# Nanobody design against a CheW-like domain from Priestia koreensis

The site on this CheW-like domain-containing protein from Priestia koreensis mixes hydrophobic side chains with charged groups and exposed backbone. A binder has to cover the greasy patches without leaving the polar groups beside them short of partners. The structures and effects described here are all model predictions, with no experimental test behind them.

Target sequence: MLVNKSVIVKVGEEEFAIQVDYVISIERMQPYRRFPGPEGLLKGMMQVRGEVIPIMSLANYFGERHDKEEQEQRIVVIEYHHKVIGVIVDEATDVVTIEPTNVQKIQEMETVKLGERMIILLDVPSIINKAILS

Starting nanobody: QVQLVESGGGLVQAGGSLRLSCAASGITSSIVVLGWYRQAPGKERELVAGIPIEFGTTYYADSVKGRFTISRDNAKNTVYLQMNSLKPEDTAVYYCAAILRSSPDFDYWGQGTQVTVSS

Here is the predicted structure of the unmutated complex.
Amino acid sequence: MLVNKSVIVKVGEEEFAIQVDYVISIERMQPYRRFPGPEGLLKGMMQVRGEVIPIMSLANYFGERHDKEEQEQRIVVIEYHHKVIGVIVDEATDVVTIEPTNVQKIQEMETVKLGERMIILLDVPSIINKAILS
Amino acid sequence: QVQLVESGGGLVQAGGSLRLSCAASGITSSIVVLGWYRQAPGKERELVAGIPIEFGTTYYADSVKGRFTISRDNAKNTVYLQMNSLKPEDTAVYYCAAILRSSPDFDYWGQGTQVTVSS
């Protein structure tokens, strides 16, 4: 498995890496059925390529705030063990290769430094499992 | 095709409690969200609470957080709304509604059950 490539996304001031193997697609923001309570993890349901998936707030998961207006945001569609969700991000900027030896653990989070950028590796299994178990 | 049947409405004094039930039948494997709306006289329908079927994350309108709890019994295809600390402003017709895999909208609705909270 050559799974070192990751999509870099921004949510507010933070950058996250999402391993490409989890990524189904990156979509422009589009209208979706919204649920009340914008501070909640679950924001609503969106039809993407003929399937209705839950839209989750990555910002609320990490205690961040978005820098972009909603219509400029992106949806990263991720999958783990046949469960599919969309996460809201401000930007999807690059695809980078992350060497496993450059990953360090800080406060229970895996991170990597790329130049001056500190990038948090997104634990996709944990996010999807928390959504299922919650 | 999905059919939704509500029950449990009634008259209750302020501060009291009621538990609403919604039984789903038909092609229930296509349901992705079950939720509760309410409509007070002269007001638009308001989404009160919802629960995605394959995810345990729930949501609540700000006006009911801490007082209402949505829950589900998978074995009976039934969703519940436990309403505590009821206020006169909770008076409304409460509707069960569903989102199916084919559309992100709440397109399937029950007939509604009246909840009346007296002062």

Residues are numbered sequentially along each chain, not by an antibody scheme. Every mutation is in the nanobody and is made on the running best, initially the starting design.

1. Serine replaces Phe55 in CDR2, while CDR3 takes glycine in place of Ser103 and phenylalanine in place of Pro104. Phe55 rests against target Pro54, Lys83, Ile85, Ala131 and Ile132; Ser103 is peripheral, and Pro104 meets target Met46 and Gln47. Predicted binding is reduced. The variant has no reliable placement, and lost hydrophobic bulk at 55 is only one possible cause.

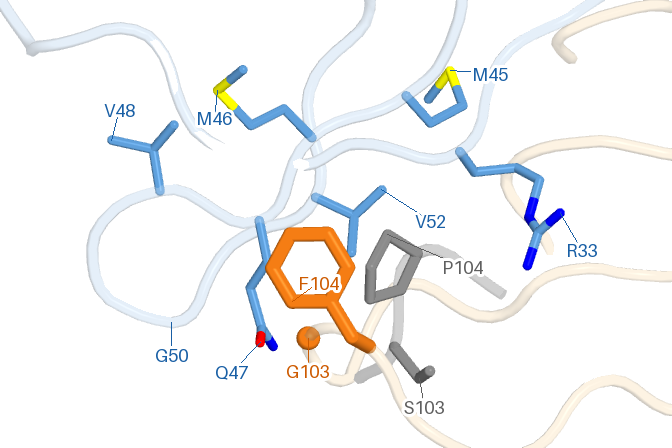
Phe104 and Gly103 superposed on the earlier pose near target Met46, Gln47 and Val52, with old side chains gray, new ones orange and target residues blue. Only one of the repeated predictions is pictured each time, with dashes for its possible hydrogen bonds; only those that persist from model to model count as bonds in the text.

2. Tryptophan goes in place of Asp105, a CDR3 residue that forms a salt bridge with target Arg33. The mutation is predicted to weaken binding. No dependable pose emerges, perhaps because a bulky neutral ring cannot stand in for a small carboxylate beside the arginine.

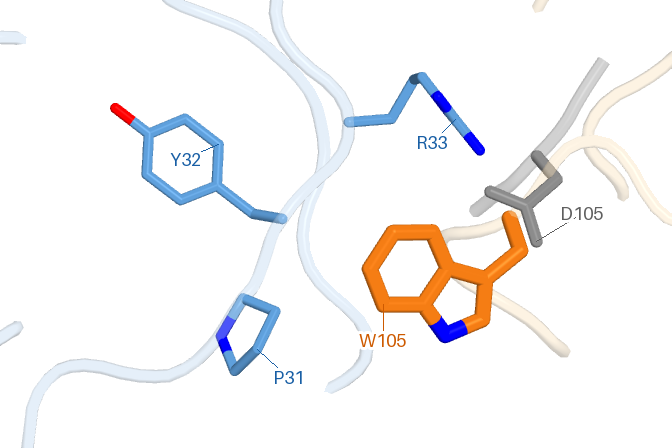
Tryptophan in place of Asp105, near target Pro31, Tyr32 and Arg33.

3. Histidine takes the place of Pro104, which lies against target Met46 and Gln47. This is a poorer predicted binder. Its position on the target is uncertain; a polar ring may suit this spot less well than an aliphatic side chain.

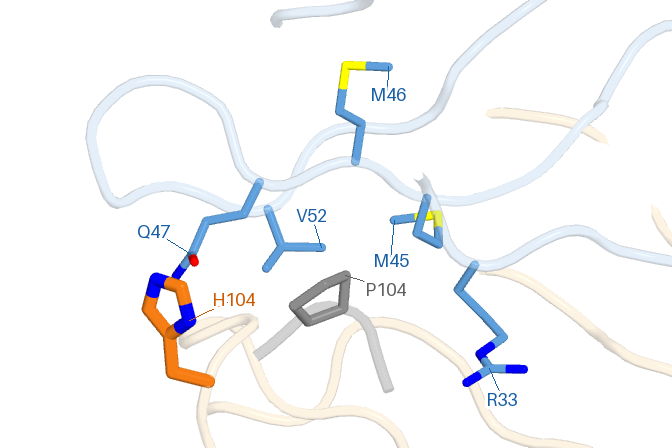
Histidine in place of Pro104, superposed on the earlier pose near target Met45, Met46 and Gln47.

4. Asparagine replaces both Phe55 and Asp105, and lysine replaces Arg101 in CDR3. Phe55 covers the patch around target Ile85 and Ile132, Asp105 pairs with target Arg33, and Arg101 only grazes target Gly50, Glu51 and Val52. The modelled interface deteriorates. With no clear pose, the loss of a hydrophobic contact cannot be separated from the loss of a charge pair.

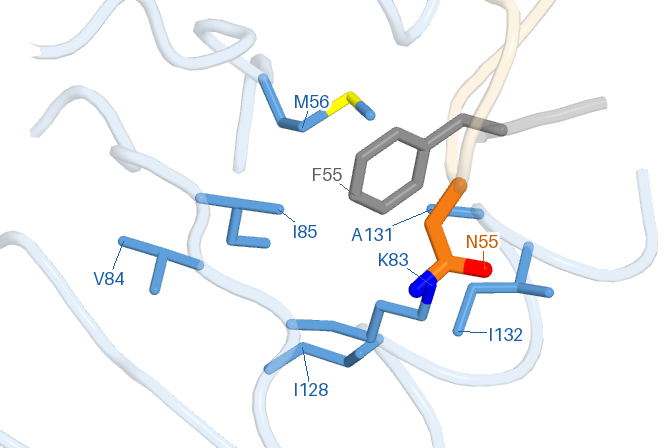
Asparagine in place of Phe55, superposed on the earlier pose near target Lys83, Ile85 and Ile132.

5. Lysine goes in place of Pro52, a CDR2 residue touching target Leu42. Predicted binding falls. The model cannot settle on a complex, plausibly because a long, charged side chain is costly to bury against a hydrophobic surface.

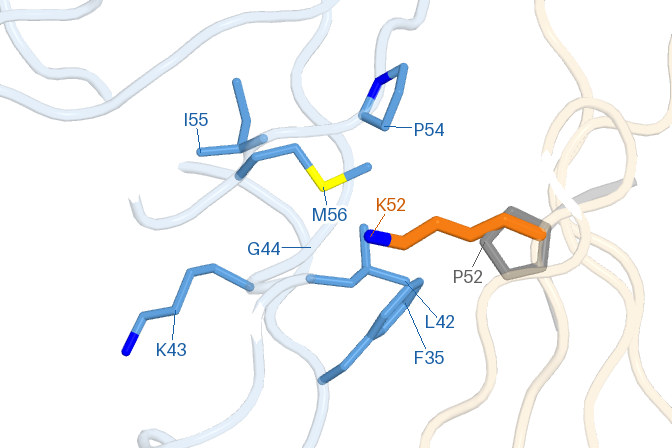
Lysine in place of Pro52, superposed on the earlier pose near target Phe35, Leu42 and Pro54.

6. Leucine replaces Tyr59 in CDR2, asparagine replaces Ser103, and phenylalanine replaces Asp105. Tyr59 leans on target Phe35 and Pro36, Ser103 brushes target Gln47 and Val52, and Asp105 bridges to target Arg33. The set is predicted to weaken binding. No trustworthy pose results, and removing Asp105 could be enough to explain that, as in trial 2.

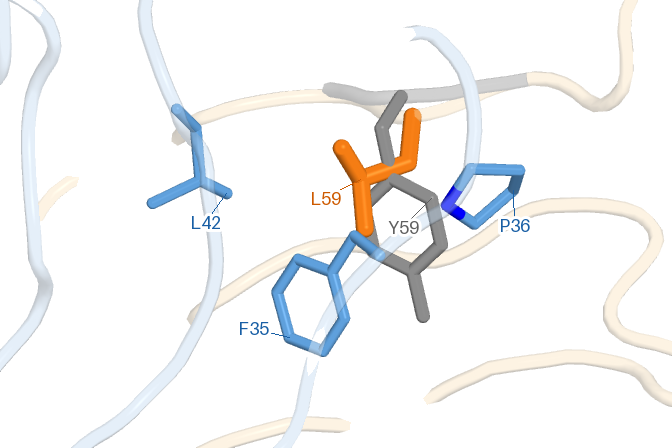
Leucine in place of Tyr59, superposed on the earlier pose near target Phe35, Pro36 and Leu42.

7. Valine goes in place of Pro52, whose contact is with target Leu42. Predicted binding is improved, and the mutation enters the running best. The new valine meets target Met45 instead. Nanobody Glu54 gains a backbone hydrogen bond with target Lys83 and Thr57 reaches target Ser134, while Gly56 loses its bond to target Ile132 and some CDR3 packing goes. A small hydrophobic residue probably fits where lysine does not, and may let CDR2 reseat.

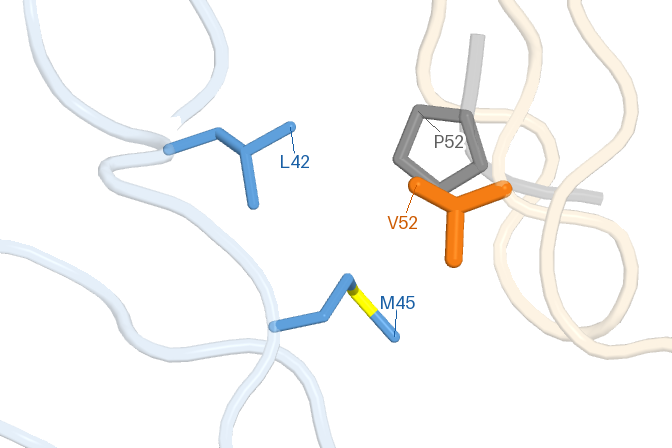
Valine in place of Pro52, with target Leu42 and Met45.

8. Tyrosine replaces Glu54 in CDR2, which lies against target Lys83 and shares a backbone hydrogen bond with it. This is a far poorer predicted binder. No convincing pose is found; the ring may crowd the site, and it removes a negative charge beside the lysine.

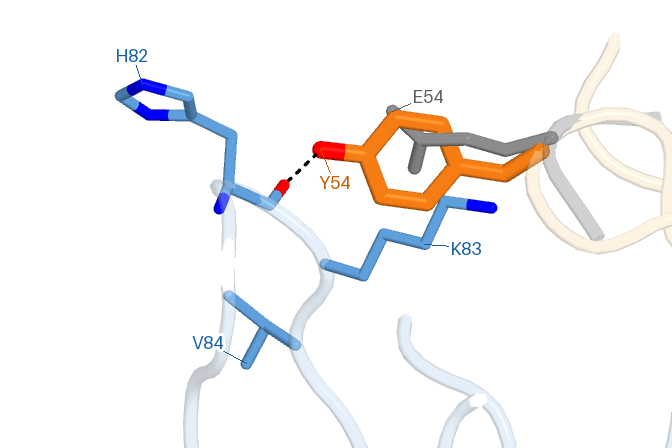
Tyrosine in place of Glu54, near target His82, Lys83 and Val84.

9. The mutations are tryptophan in place of Phe55, glutamine in place of Arg101 and arginine in place of Asp105. Phe55 occupies its hydrophobic patch, Arg101 now has a salt bridge to target Glu51 and a backbone bond to target Val52, and Asp105 only skims target Arg33. Predicted binding is sharply reduced. The pose is unresolved, and crowding, a lost salt bridge or repulsion between arginines could each contribute.

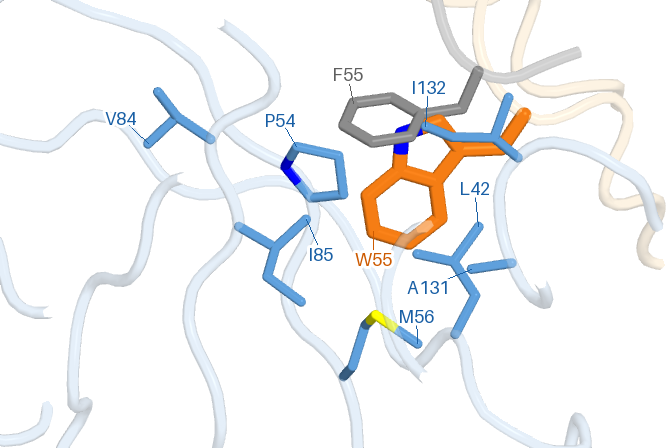
Tryptophan in place of Phe55, near target Pro54, Ile85 and Ile132.

10. Methionine replaces Tyr59, tryptophan replaces Leu100 in CDR3, and asparagine replaces Arg101. Tyr59 contacts target Phe35 and Pro36, Leu100 hardly reaches target Val52, and Arg101 bonds with target Glu51 and Val52. The modelled interface deteriorates badly. No reliable complex is predicted, so the contacts cannot show which mutation is responsible.

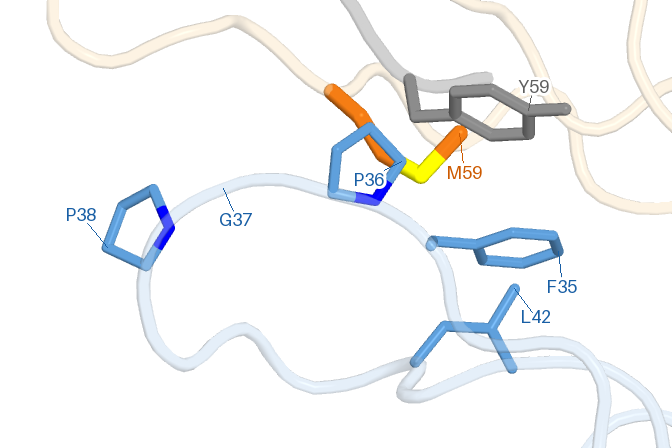
Methionine in place of Tyr59, near target Phe35, Pro36 and Leu42.

11. Tyrosine goes in place of Phe55, and leucine in place of both Ile99 and Phe106 in CDR3. Phe55 sits by target Ile85 and Ile132, Ile99 lightly touches target Arg33, Met45 and Val52, and Phe106 meets target Phe35. Together these are predicted to weaken binding greatly. The placement is again uncertain; a buried hydroxyl at 55 or reshaped CDR3 packing might be the cause.

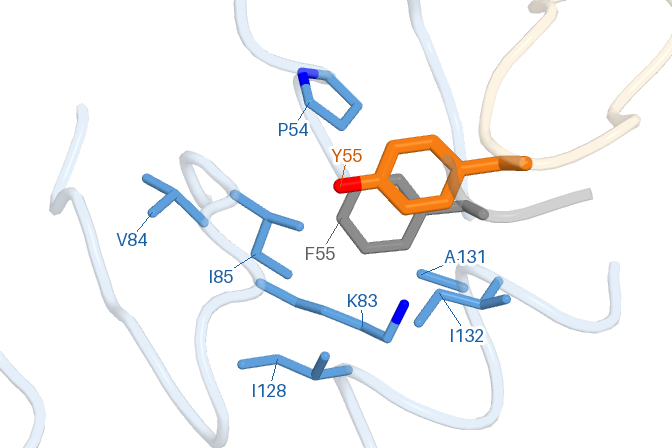
Tyrosine in place of Phe55, near target Pro54, Ile85 and Ile132.

12. Proline takes the place of Tyr59, which rests on target Phe35 and Pro36. The variant is a better predicted binder and becomes the running best. Pro59 touches target Phe35 and Leu42, nanobody Leu47 in the framework picks up target Pro36, and Pro104 regains target Met46. The compact ring may allow a closer approach, apparently outweighing the loss of Arg101's salt bridge to target Glu51.

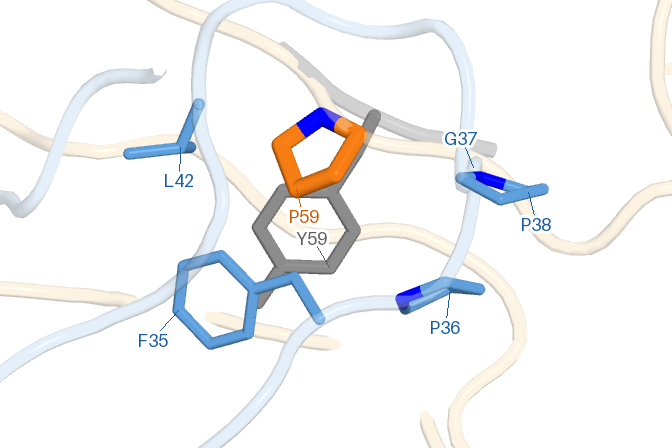
Proline in place of Tyr59, near target Phe35, Pro36 and Leu42.

13. Asparagine replaces both Thr57 in CDR2 and Ser103, and serine replaces Leu100. Thr57 touches target Leu42 and Ser134 and hydrogen-bonds to the backbone of target Ala131; the other two make only glancing contact around target Val52. Predicted binding drops steeply. No firm pose remains. Losing the hydroxyl at 57 is a plausible reason, though it is not tested alone.

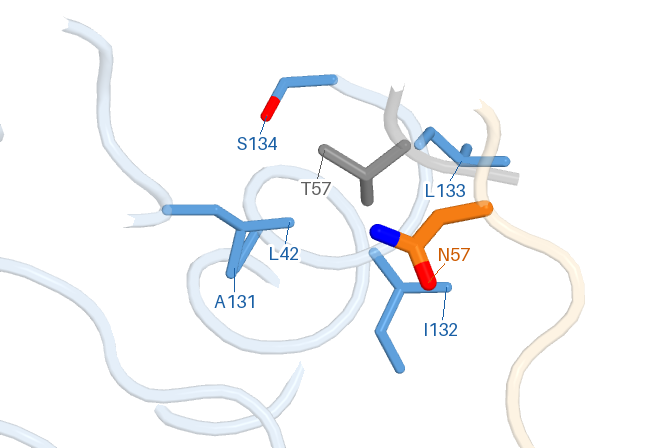
Asparagine in place of Thr57, near target Leu42, Ala131 and Ser134.

14. Isoleucine goes in place of Pro104, which touches target Met46, Gln47 and Val52. The mutation is predicted to weaken binding. Ile104 contacts target Arg33, Met45, Met46 and Val52 and forms a backbone hydrogen bond with target Gln47. Nanobody Val52 gains target Phe35, but Ile99 and Phe106 both lose it, so the local gain may come at the expense of the rest of CDR3.

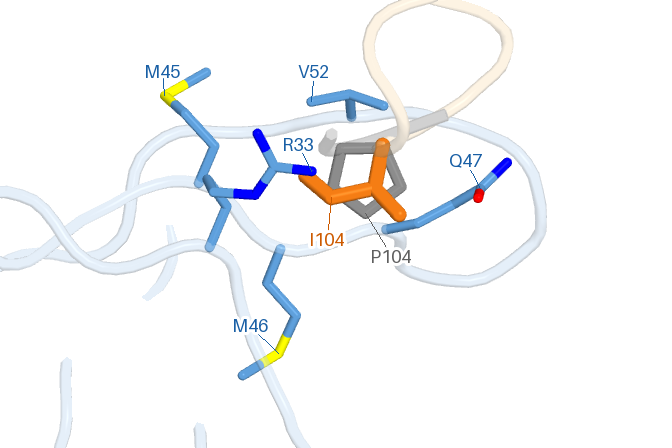
Isoleucine in place of Pro104, with target Arg33, Met45, Met46 and Gln47.

15. Serine replaces Thr57, phenylalanine replaces Pro59, and isoleucine replaces Pro104. Thr57 bonds to target Ala131 and touches Leu42 and Ser134, Pro59 meets target Phe35 and Leu42, and Pro104 lies on target Met46, Gln47 and Val52. The modelled interface improves, and all three mutations are carried forward. Ser57 keeps the hydrogen bond, and Phe59 covers target Phe35 and Pro36, although nanobody Leu47 and Ile99 lose target Phe35. Ile104 spans target Tyr32, Arg33, Met45, Met46, Gln47 and Val52, with a backbone hydrogen bond to Arg33. Since isoleucine alone is unfavorable, the CDR2 changes may help it seat, but no single mutation can be credited.

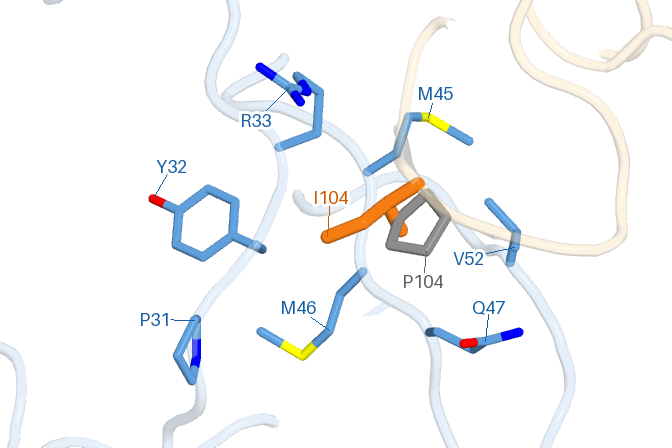
Isoleucine in place of Pro104, with target Tyr32, Arg33, Met45 and Gln47.

16. Aspartate takes the place of Phe106, which now lies against target Arg33. Predicted binding is reduced. Asp106 finds no lasting partner, Asp105 loses its salt bridge and Ile104 loses target Tyr32, although nanobody Tyr37 gains a hydrogen bond to target Arg33. The ring probably helps position the arginine in a way that an extra negative charge cannot.

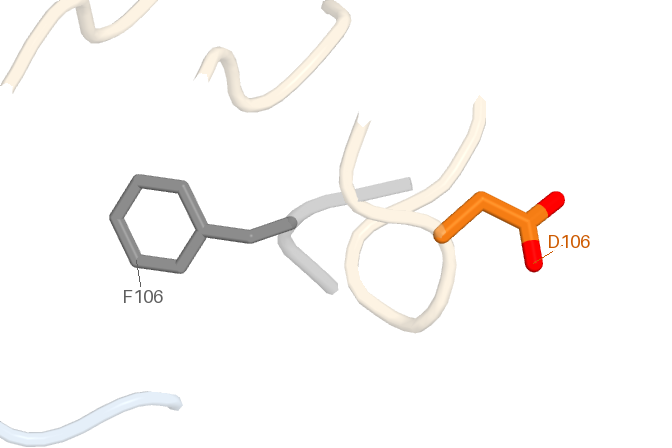
Aspartate in place of Phe106, with the old nanobody superposed on the new pose and no target residue near enough to draw.

17. Leucine goes in place of Phe55, which contacts target Pro54, Lys83, Ile85 and Ile132. Predicted binding is essentially unchanged, and the running best keeps phenylalanine. Leu55 retains all of these except Ile85, suggesting that this patch needs a well-fitting hydrophobic side chain more than an aromatic one.

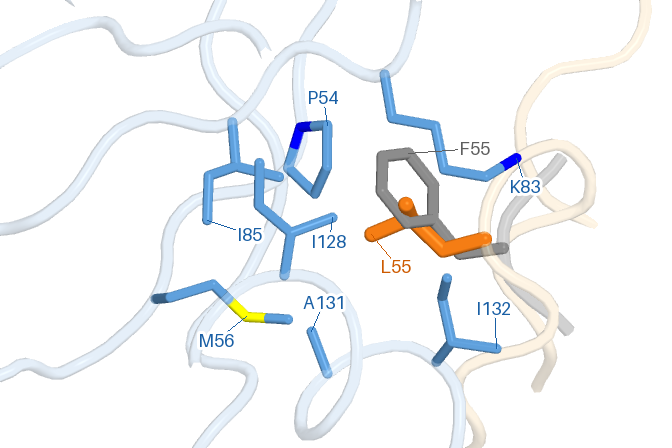
Leucine in place of Phe55, near target Pro54, Lys83, Ile85 and Ile132.

18. Leucine replaces Ile104, which stretches from target Tyr32 and Arg33 to Met45, Met46, Gln47 and Val52. The result is a poorer predicted binder. Leu104 keeps the backbone hydrogen bond and most of the packing but misses target Tyr32, and Phe106 loses target Arg33. The two side chains are isomers, so the position of the branch probably matters.

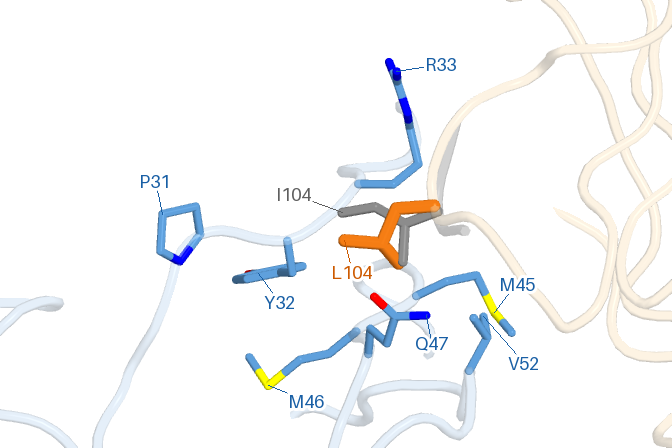
Leucine in place of Ile104, near target Tyr32, Arg33, Met45 and Gln47.

The best design overall comes from trial 15 and differs from the start by Val52, Ser57, Phe59 and Ile104. It is a far better predicted binder than the starting nanobody, with an interface modelled at moderate confidence.

Final nanobody: QVQLVESGGGLVQAGGSLRLSCAASGITSSIVVLGWYRQAPGKERELVAGIVIEFGSTFYADSVKGRFTISRDNAKNTVYLQMNSLKPEDTAVYYCAAILRSSIDFDYWGQGTQVTVSS

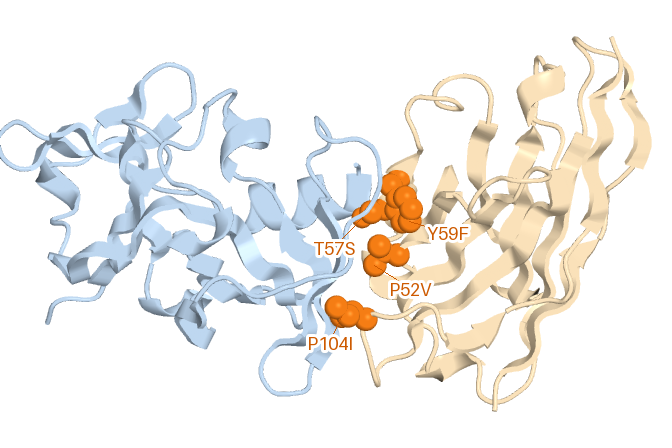
The final complex, with the target pale blue, the nanobody pale orange and side chains that differ from the start as orange spheres.

The predictions favor hydrophobic cover over target Phe35, Pro36 and Met45, supplied by nanobody Val33, Leu47, Val52, Phe59 and Ala61. Position 52 does best with a small nonpolar side chain, and 59 accepts proline or, in combination, phenylalanine. The patch around target Pro54 and Ile132 takes phenylalanine or leucine at nanobody position 55. Isoleucine at 104 is favored over leucine, but beats proline only alongside the changes at 57 and 59.

Around this core, the predictions favor a small hydroxyl side chain at 57 for the backbone of target Ala131, Glu54 near target Lys83, and Asp105 with Phe106 at target Arg33. Nanobody Ser102 adds a backbone hydrogen bond with target Gln47. Mutations to avoid are lysine at 52, tyrosine at 54, histidine at 104, tryptophan at 105 and aspartate at 106. Polar or larger residues at 55 are also suspect, though they appear only in combinations.